# Reshaping an antibody Fv against RaiA

The target is ribosome-associated translation inhibitor RaiA from a Bacteroidota bacterium.

Target sequence: MVKLNVKNLKEIDEAPAREKLTEWAEKEQQFLERLFKNYGKELTFEIIINKSSATYTVSASLNMRSKTLLMAEEDRDVLTAAHKLFDLFRQEAKKQKELERKDYLYKRKR

Starting Fv, with heavy chain (HC) and light chain (LC) each numbered sequentially: VH: QVQLRESGPGLVKPSQTLSLTCTVSGDSVTTSGVLWNWIRQRPGRGLEWIGYIHSNGRALYNPSLRSRIAISLETAKNQLSLRLSSVSAADTAIYYCARTGNYPIDGSVHPPLAFWGQGTLVTVSS VL: DIQMTQSPSSLSASVGDRVTITCRASHNIDSSLNWYQQKPGKAPKLLIYAASNLQSGVPSRFSGSGSRTDFTLTISSLQPEDFAAYYCQQSFAALWTFGQGTRLEIK

Modelled complex:
Amino acid sequence: MVKLNVKNLKEIDEAPAREKLTEWAEKEQQFLERLFKNYGKELTFEIIINKSSATYTVSASLNMRSKTLLMAEEDRDVLTAAHKLFDLFRQEAKKQKELERKDYLYKRKR
Amino acid sequence: QVQLRESGPGLVKPSQTLSLTCTVSGDSVTTSGVLWNWIRQRPGRGLEWIGYIHSNGRALYNPSLRSRIAISLETAKNQLSLRLSSVSAADTAIYYCARTGNYPIDGSVHPPLAFWGQGTLVTVSS
Amino acid sequence: DIQMTQSPSSLSASVGDRVTITCRASHNIDSSLNWYQQKPGKAPKLLIYAASNLQSGVPSRFSGSGSRTDFTLTISSLQPEDFAAYYCQQSFAALWTFGQGTRLEIK
């Protein structure tokens, strides 16, 4: 199970952008649910929006067994930042899951 | 053991570009899921976060310095670098590199800065 | 920007005293607050992460508490090696910030 938390959504000025970001975050949560099926730990997928001056920063984290994955992207357009972030976060989550699987199998063989 | 060591010119003239490297041993700059940070400490002042770079090459900067900063990875040498352009006396500081720790923390908590270099002093003077 | 305000700025105390340093965030940062110790001429050292978790190798006389905006670092019985500067740091927003620091001096 992957729990989704989206925080500081009100930092986004425009309601359509807030709605679209929420939709994308839910889609990413569903991807992570499939990727971590049978993982055996409840994961929290958290997205935090920050606005500084005219720039948005969007961060994502996932509390895996070995570490908390953390990535962030920025852009003047929050949806552009989120798109970059989610694309890279999928790749990182897949990579880290495989590294955990290999590490687990290595230790078991001993 | 993860070890970080900063190196740089020591003295830089005003308006020039400050260039620092952080050499990593006991770990790879491409290690998945960690953030490589630069922090500085001006004389008699506290710690100031400059920015970080993810192992995938994506960087994020302190807004007050963003227009003058570039952080990059030099994977062949297992190093990260900091460039700070158009320096002035206000950029005189001890510069540290640091890496996030690997902590499986529940909820919204992001990883702390668990590994630090010893720091290197950069003086900006005519 | 999330501003982190520490108090006091400096503090004198005797060996054996209970010392409390506070850190206040301008915005809710949940529990994404870390504490660092910096001795003269040395790099900072992580003490506490996620508001209350003691880093490995840190003496148990150090503890952290708080959430949201108000946080406390406590040294239960001050030792000579504890006089140093102490910094809080938020890692909640992607743009990280440090408090201005607290200098702890021994009487």
């Amino acid at each position: 199970m992957v729990k989704l938390n989206v925080k500081n959504l009100k930092e986004i000025d425009e309601a359509p952008a807030r709605e679209k970001l929420t939709e994308w975050a839910e889609k990413e949560q569903q991807f992570l649910e499939r990727l971590f099926k049978n993982y055996g730990k409840e994961l929290t997928f958290e997205i935090i929006i920050n606005k500084s001056s005219a720039t948005y920063t969007v961060s994502a984290s996932l509390n895996m067994r070995s570490k908390t994955l953390l990535m962030a992207e920025e852009d003047r357009d929050v949806l552009t930042a989120a798109h970059k972030l989610f694309d890279l976060f999928r790749q990182e989550a897949k990579k880290q899951k495989e590294l955990e699987r290999k590490d687990y199998l290595y230790k078991r063989k001993r | 053991q993860v070890q970080l060591r900063e190196s740089g010119p020591g003295l830089v003239k005003p308006s020039q570009t400050l260039s620092l490297t952080c050499t990593v041993s006991g770990d790879s700059v491409t290690t998945s899921g960690v953030l490589w940070n630069w922090i500085r400490q001006r004389p008699g002042r506290g710690l100031e976060w400059i920015g970080y770079i993810h192992s995938n090459g994506r960087a994020l900067y302190n807004p007050s310095l963003r227009s003058r900063i570039a952080i990059s990875l030099e994977t062949a040498k297992n190093q990260l670098s900091l460039r700070l352009s158009s320096v002035s006396a206000a950029d005189t500081a001890i510069y540290y590199c640091a890496r996030t720790g690997n902590y499986p923390i529940d909820g919204s908590v992001h990883p702390p800065l668990a590994f630090w270099g010893q720091g290197t002093l950069v003086t900006v003077s005519s | 920007d999330i501003q982190m305000t520490q108090s006091p700025s400096s503090l004198s105390a005797s060996v054996g005293d209970r010392v409390t340093i506070t850190c206040r965030a301008s915005h809710n940062i949940d529990s994404s607050l870390n504490w660092y110790q910096q001795k003269p001429g040395k790099a900072p050292k992580l003490l506490i992460y996620a508001a209350s978790n003691l880093q490995s190798g840190v003496p148990s006389r150090f503890s952290g508490s708080g959430s949201r905006t108000d946080f406390t670092l406590t040294i239960s019985s001050l030792q000579p090696e504890d006089f140093a500067a102490y910094y809080c740091q938020q890692s909640f927003a992607a743009l990280w910030t440090f408090g201005q620091g607290t200098r702890l001096e021994i009487k």

All structures and binding effects here are computed predictions that still await experimental testing.

## Trial 1: HC Pro104Ser

HC Pro104, in CDR-H3, rests against target Arg65. With Pro104Ser installed, the Fv is predicted to be a superior binder, and this variant becomes the running best.

Serine keeps the Arg65 contact and hydrogen-bonds to target Lys41 and the backbone of Met64. Unlike proline, it has a hydroxyl and a backbone NH to offer, which probably suits this polar target loop.

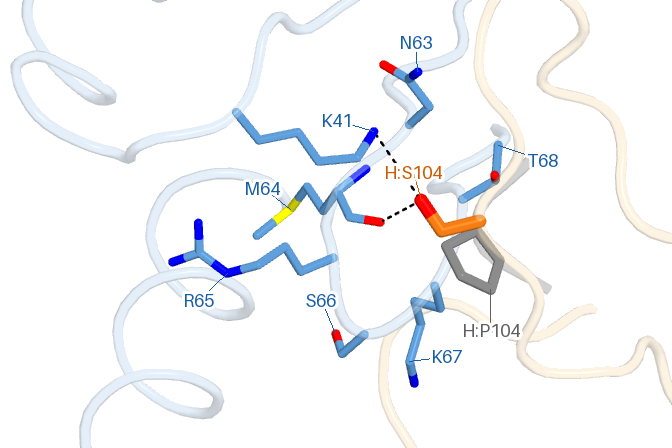
HC Pro104Ser near target Lys41, Met64 and Arg65, with the old side chain gray, the new one orange and target residues blue. Throughout, dashed lines are the polar contacts of just the one model drawn; the description keeps to bonds found in a majority of the models.

## Trial 2: HC Ile105Leu

Next along CDR-H3, HC Ile105 hydrogen-bonds through its backbone to target Asn63. The model output for Ile105Leu is improved binding, so the mutation is carried forward.

Leucine retains that bond and makes another from its backbone to target Thr68. Moving the side-chain branch away from the main chain may let the loop settle more comfortably.

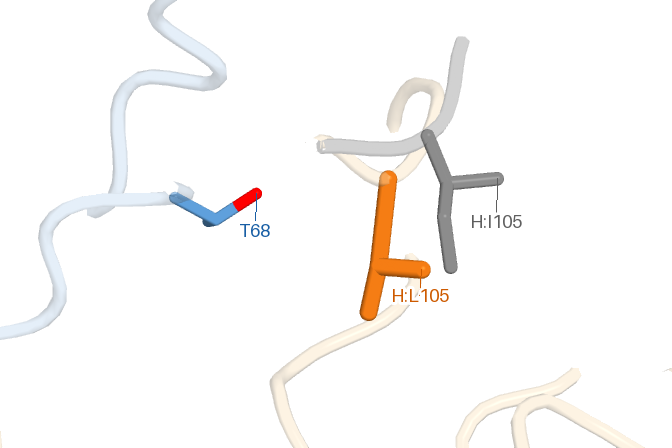
HC Ile105Leu beside target Thr68.

## Trial 3: HC Leu35Phe

HC Leu35, in CDR-H1, packs against target Leu70. Here is what Leu35Phe is predicted to do: it lowers affinity sharply, and leucine stays.

Phenylalanine still reaches Leu70, and LC Leu95 gains contact with target Thr57. However, HC His54 loses target Met71 and Glu92, while HC Pro111 loses target Thr68. The larger ring may push neighboring loops out of place.

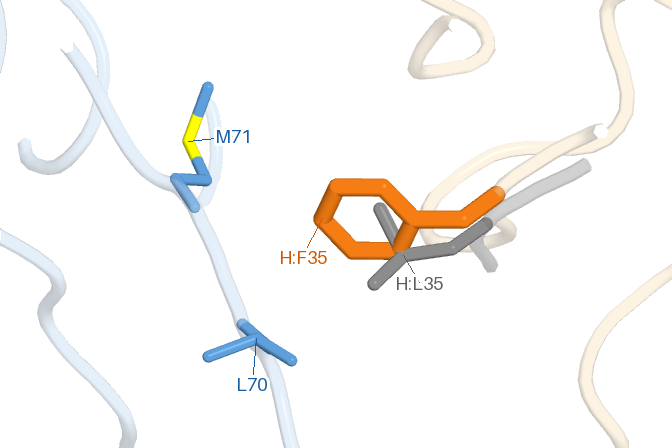
HC Leu35Phe with target Leu70 and Met71.

## Trial 4: HC Tyr52Trp

HC Tyr52, in CDR-H2, only grazes target Ala72. If you make Tyr52Trp, predicted binding goes up, and tryptophan joins Ser104 and Leu105 in the running best.

The indole packs against Ala72, although LC Ala94 loses contact with target Thr57. Alanine's small side chain plausibly leaves space on this strand that the broader ring fills better.

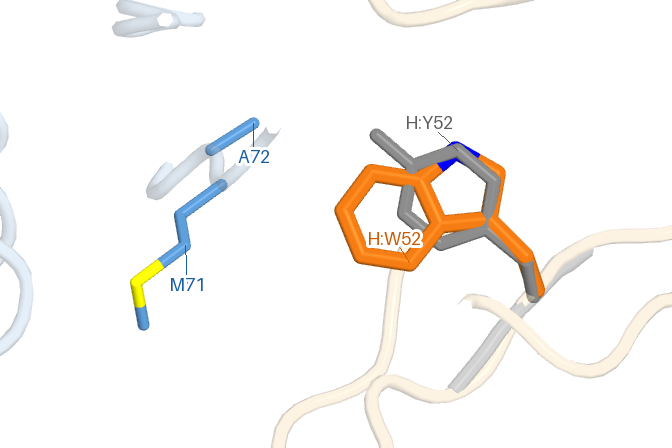
HC Tyr52Trp with target Met71 and Ala72.

## Trial 5: HC Gly33Asn

The backbone of HC Gly33, in CDR-H1, hydrogen-bonds to Glu92 on a target helix. Once Gly33Asn is considered, binding is expected to decrease greatly, so glycine is retained.

The variant yields no reliable bound structure from which to read new contacts. Possibly there is no room for a side chain here, or the loop needs a backbone shape that glycine adopts most easily.

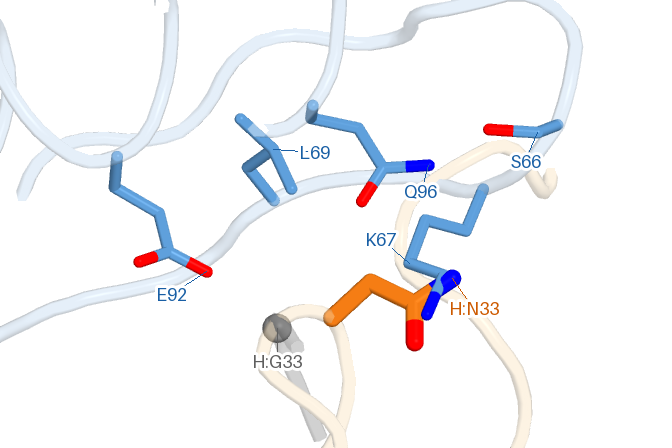
HC Gly33Asn laid onto the earlier design's pose, near target Lys67, Glu92 and Gln96.

## Trial 6: HC Leu35Phe

This mutation is now tried with HC Trp52 present, and HC Leu35 still lies against target Leu70. The variant's predicted affinity is far lower than that of the running best, and it is dropped.

Phenylalanine again touches Leu70. This time HC His110 loses its hydrogen bond to target Glu46, and HC Ser104 trades the target's Asn63 backbone for Lys41. A large setback in both backgrounds points to the ring itself fitting poorly.

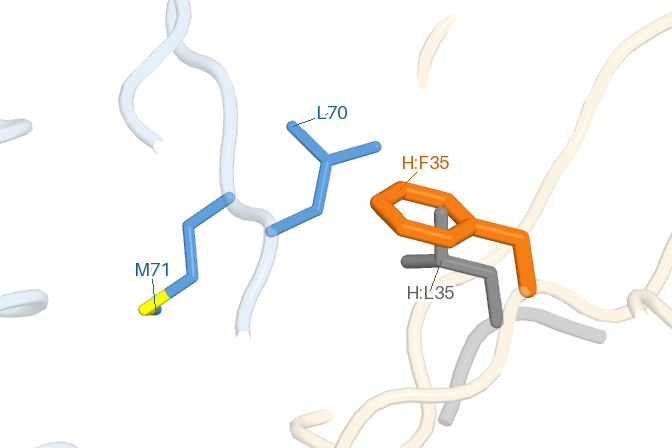
HC Leu35Phe in the Trp52 background, with target Leu70 and Met71.

## Trial 7: HC His110Arg

HC His110, in CDR-H3, hydrogen-bonds to target Glu46 and Ser61 and packs against Leu70. With His110Arg installed, the Fv is expected to be a roughly equivalent binder, so histidine remains.

Arginine keeps Ser61 and Leu70, touches target Ile48, and hydrogen-bonds to Ser59 and the Glu46 backbone, without forming a salt bridge. The cost of ordering a long, flexible side chain may cancel the benefit of its reach.

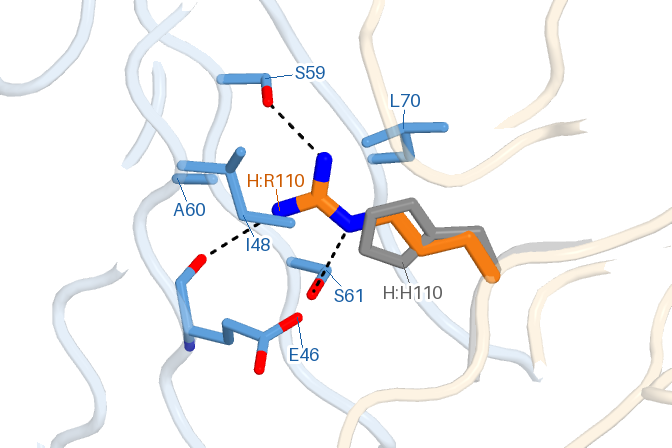
HC His110Arg among target Glu46, Ile48, Ser59, Ser61 and Leu70.

## Trial 8: HC Leu35Val

Here the leucine that meets target Leu70 is exchanged for a shorter, beta-branched residue. The model output for Leu35Val is impaired binding, and the running best stands.

Valine scarcely reaches Leu70, although HC Trp52 and LC Trp96 now contact it. Together with the phenylalanine trials, this suggests a site sensitive to size, where valine falls short and an aromatic ring is too bulky.

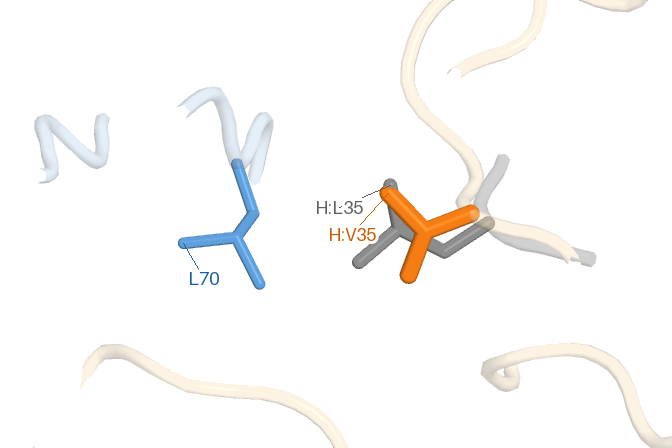
HC Leu35Val beside target Leu70.

## Trial 9: HC Gly107Val

HC Gly107, in CDR-H3, makes only glancing contact with target Thr44 and Asn63. Gly107Val is predicted to keep affinity about the same and is not adopted.

Valine merely brushes Asn63. Nearby, the HC Leu105 and Asp106 backbones gain hydrogen bonds to target Lys41 and Asn63, respectively, while HC Ser104 and Ser108 lose theirs to Asn63 and Glu46. The loop appears to exchange comparable interactions.

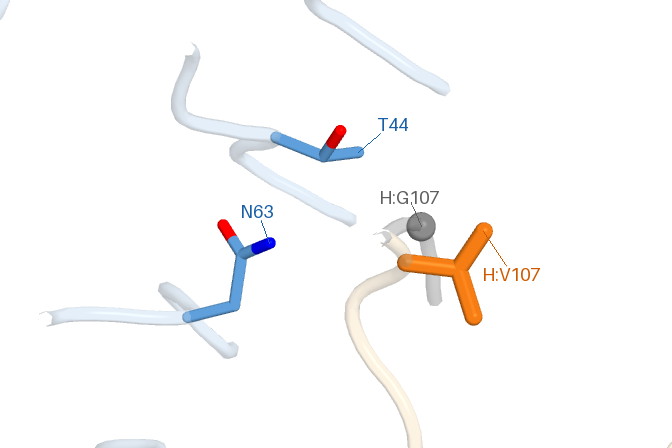
HC Gly107Val near target Thr44 and Asn63.

## Trial 10: HC Asn56Phe

HC Asn56, in CDR-H2, lightly touches target Met71. If you make Asn56Phe, computed binding goes down, so asparagine is kept.

The ring packs against target Met71, Leu88 and Glu92, and this added contact does not explain the outcome. Perhaps it shields the Glu92 charge from water, or the loop's turn prefers asparagine.

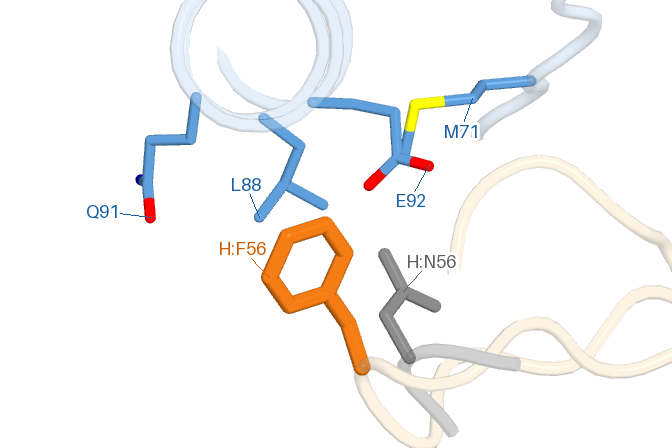
HC Asn56Phe with target Met71, Leu88 and Glu92.

## Trial 11: HC Ser104Arg

In the running best, HC Ser104 hydrogen-bonds to the backbone of target Asn63 and Met64 and packs against Arg65 and Lys67. With Ser104Arg, binding is expected to fall steeply, and serine stays.

Arginine instead bonds to the Arg65 backbone and lies against Arg65 and Ser66. HC His110 loses target Glu46, and HC Pro111 loses target Leu70. A large cation probably sits badly in this basic neighborhood, where small, neutral serine outperforms both arginine and proline.

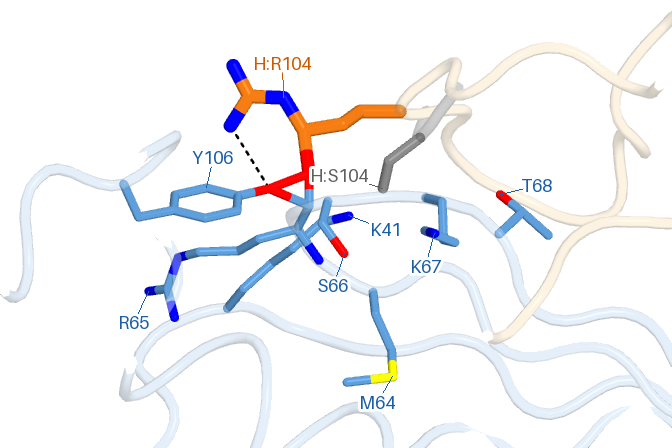
HC Ser104Arg near target Lys41, Met64, Arg65, Ser66 and Lys67.

## Trial 12: HC Tyr103Ser

HC Tyr103, in CDR-H3, uses its backbone to hydrogen-bond with target Thr68, including a main-chain pairing. Predicted affinity for the Tyr103Ser variant is lower, and it is set aside.

Serine barely meets target Lys67 and Thr68. The hydrogen bonds disappear, as does the packing of HC Asn102 on Lys67. Tyrosine's side chain may therefore hold the backbone in position to bind.

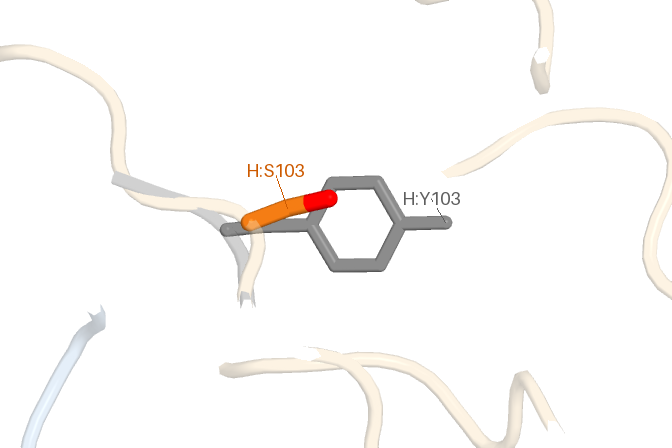
Close-up of HC Tyr103Ser, with no target residue near enough to be drawn.

## Trial 13: HC Val109Ala

HC Val109, also in CDR-H3, just skims target Thr68. With Val109Ala installed, the Fv is modelled as an essentially equivalent binder, and the running best is unchanged.

Alanine's contact is equally faint, suggesting that this side chain contributes little. HC Ser104 loses its bond to the target's Asn63 backbone, as it does in several neutral and unfavorable variants, so that loss alone is a poor guide.

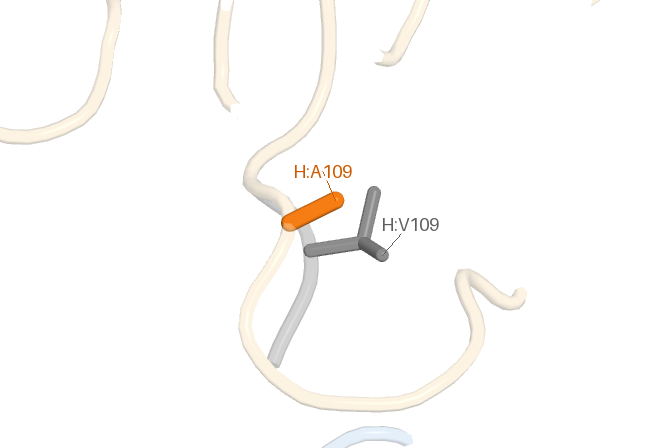
Close-up of HC Val109Ala, with no target residue near enough to be drawn.

## Trial 14: HC Tyr103Leu

HC Tyr103, whose backbone pairs with target Thr68, is now replaced by an aliphatic residue. The model output for Tyr103Leu is weaker binding, so tyrosine is retained.

Like serine, leucine loses the Thr68 hydrogen bonds and the neighboring contact between HC Asn102 and target Lys67. Hydrophobic bulk alone seems insufficient, and the loop may depend on tyrosine's flat ring or its hydroxyl.

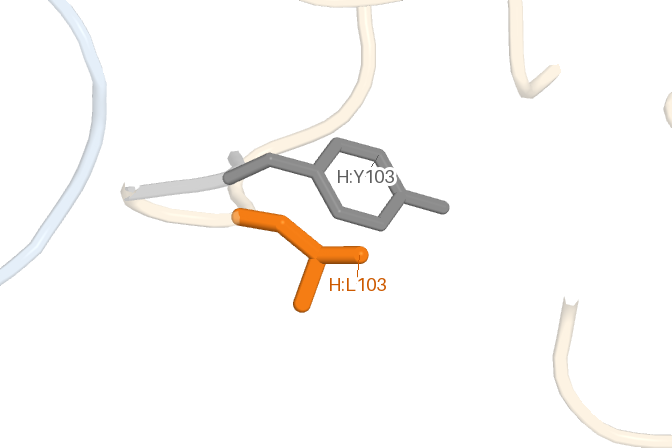
Close-up of HC Tyr103Leu, with no target residue near enough to be drawn.

## Trial 15: HC Ser32Lys

HC Ser32, in CDR-H1, hydrogen-bonds to target Glu92 and Gln96, packs against Lys95, and bonds through its backbone to Lys67. Ser32Lys is predicted to lower affinity greatly and is discarded.

Lysine keeps the Lys67 bond, forms a salt bridge with Glu92 and touches target Leu99, but it also approaches the like-charged Lys95. The Gln96 bond is lost, along with that from HC Gly33 to Glu92. Repulsion and the disrupted network likely outweigh the salt bridge.

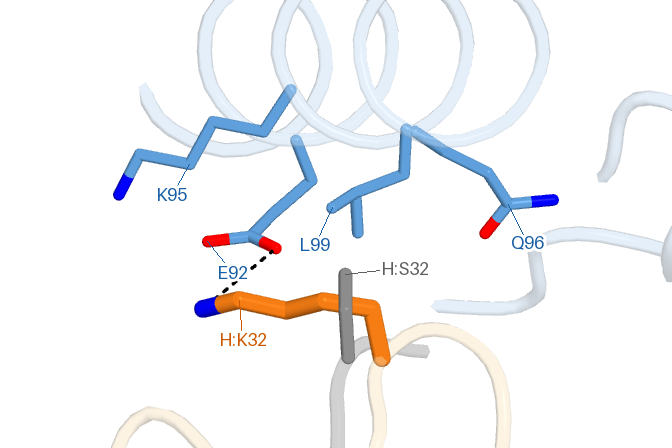
HC Ser32Lys with target Glu92, Lys95, Gln96 and Leu99.

## Trial 16: LC Phe92Leu

LC Phe92, in CDR-L3, lies against target Lys7 and Ile48. If you make Phe92Leu, expected binding drops, so phenylalanine stays.

Leucine keeps only Ile48, and LC Asp1 loses its hydrogen bond to target Ser52. The aromatic face probably spans this patch better, covering both the isoleucine and the lysine's hydrocarbon stem.

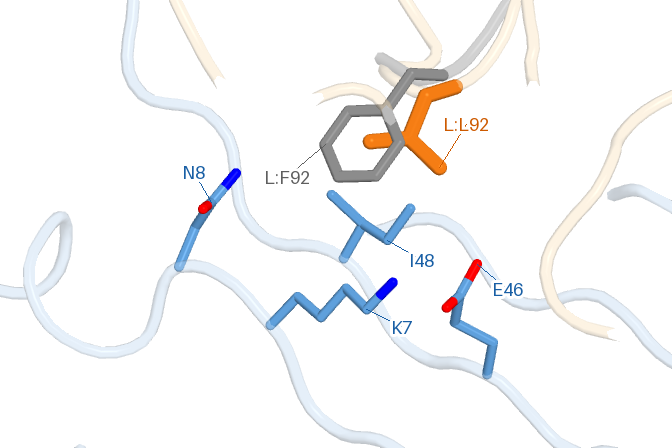
LC Phe92Leu near target Lys7 and Ile48.

## Trial 17: LC Trp96Tyr

LC Trp96, in CDR-L3, makes marginal contact with target Leu70. Once Trp96Tyr is considered, binding is expected to decrease, and the mutation is not kept.

Tyrosine's contact is similarly marginal, and HC Leu60 even gains packing on target Ala72, so the contacts leave this result unexplained. Tryptophan may instead support the junction between the antibody chains.

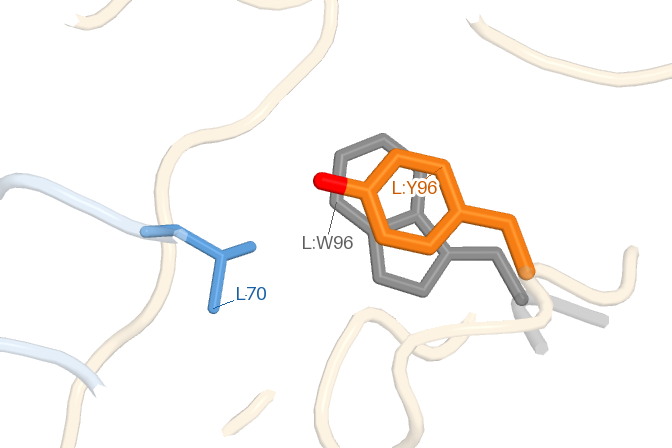
LC Trp96Tyr beside target Leu70.

## The resulting design

The overall best is HC Tyr52Trp+Pro104Ser+Ile105Leu. It is predicted to bind far better than the starting Fv, and its interface is modelled with confidence.

Final sequence: VH: QVQLRESGPGLVKPSQTLSLTCTVSGDSVTTSGVLWNWIRQRPGRGLEWIGWIHSNGRALYNPSLRSRIAISLETAKNQLSLRLSSVSAADTAIYYCARTGNYSLDGSVHPPLAFWGQGTLVTVSS VL: DIQMTQSPSSLSASVGDRVTITCRASHNIDSSLNWYQQKPGKAPKLLIYAASNLQSGVPSRFSGSGSRTDFTLTISSLQPEDFAAYYCQQSFAALWTFGQGTRLEIK

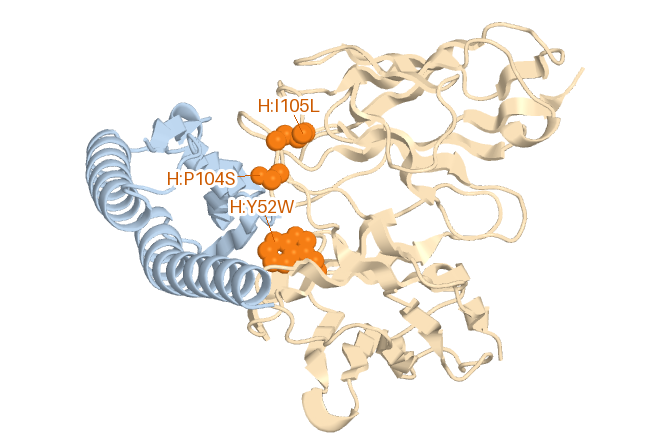
The final complex, with the target pale blue, the Fv pale orange and the changed side chains as orange spheres.

## What RaiA wants from a binder

On the target strand bearing Leu70 and Ala72, the predictions favor hydrophobic residues of well-matched size: leucine at HC 35 and tryptophan at HC 52. Tryptophan is also preferred at LC 96, as is phenylalanine at LC 92, over target Lys7 and Ile48.

From target Asn63 to Thr68, they favor a well-placed CDR-H3, with tyrosine at HC 103, small polar serine at 104 and leucine at 105. At the target helix carrying Glu92 and Gln96, they favor compact HC Ser32 and Gly33. HC 110 accepts histidine or arginine, while HC 107 and 109 tolerate the modest changes tried.

Modelled salt bridges join HC Arg58, HC Arg66 and LC Asp30 to target Glu73, Glu74 and Lys7, respectively, though no trial tests their importance.

The predictions argue against long cationic side chains at HC 32 and 104, phenylalanine at HC 35 and 56, asparagine at HC 33, and smaller replacements at HC 35, HC 103, LC 92 and LC 96. Overall, they favor side chains that fit the available space while preserving the surrounding backbone hydrogen bonds.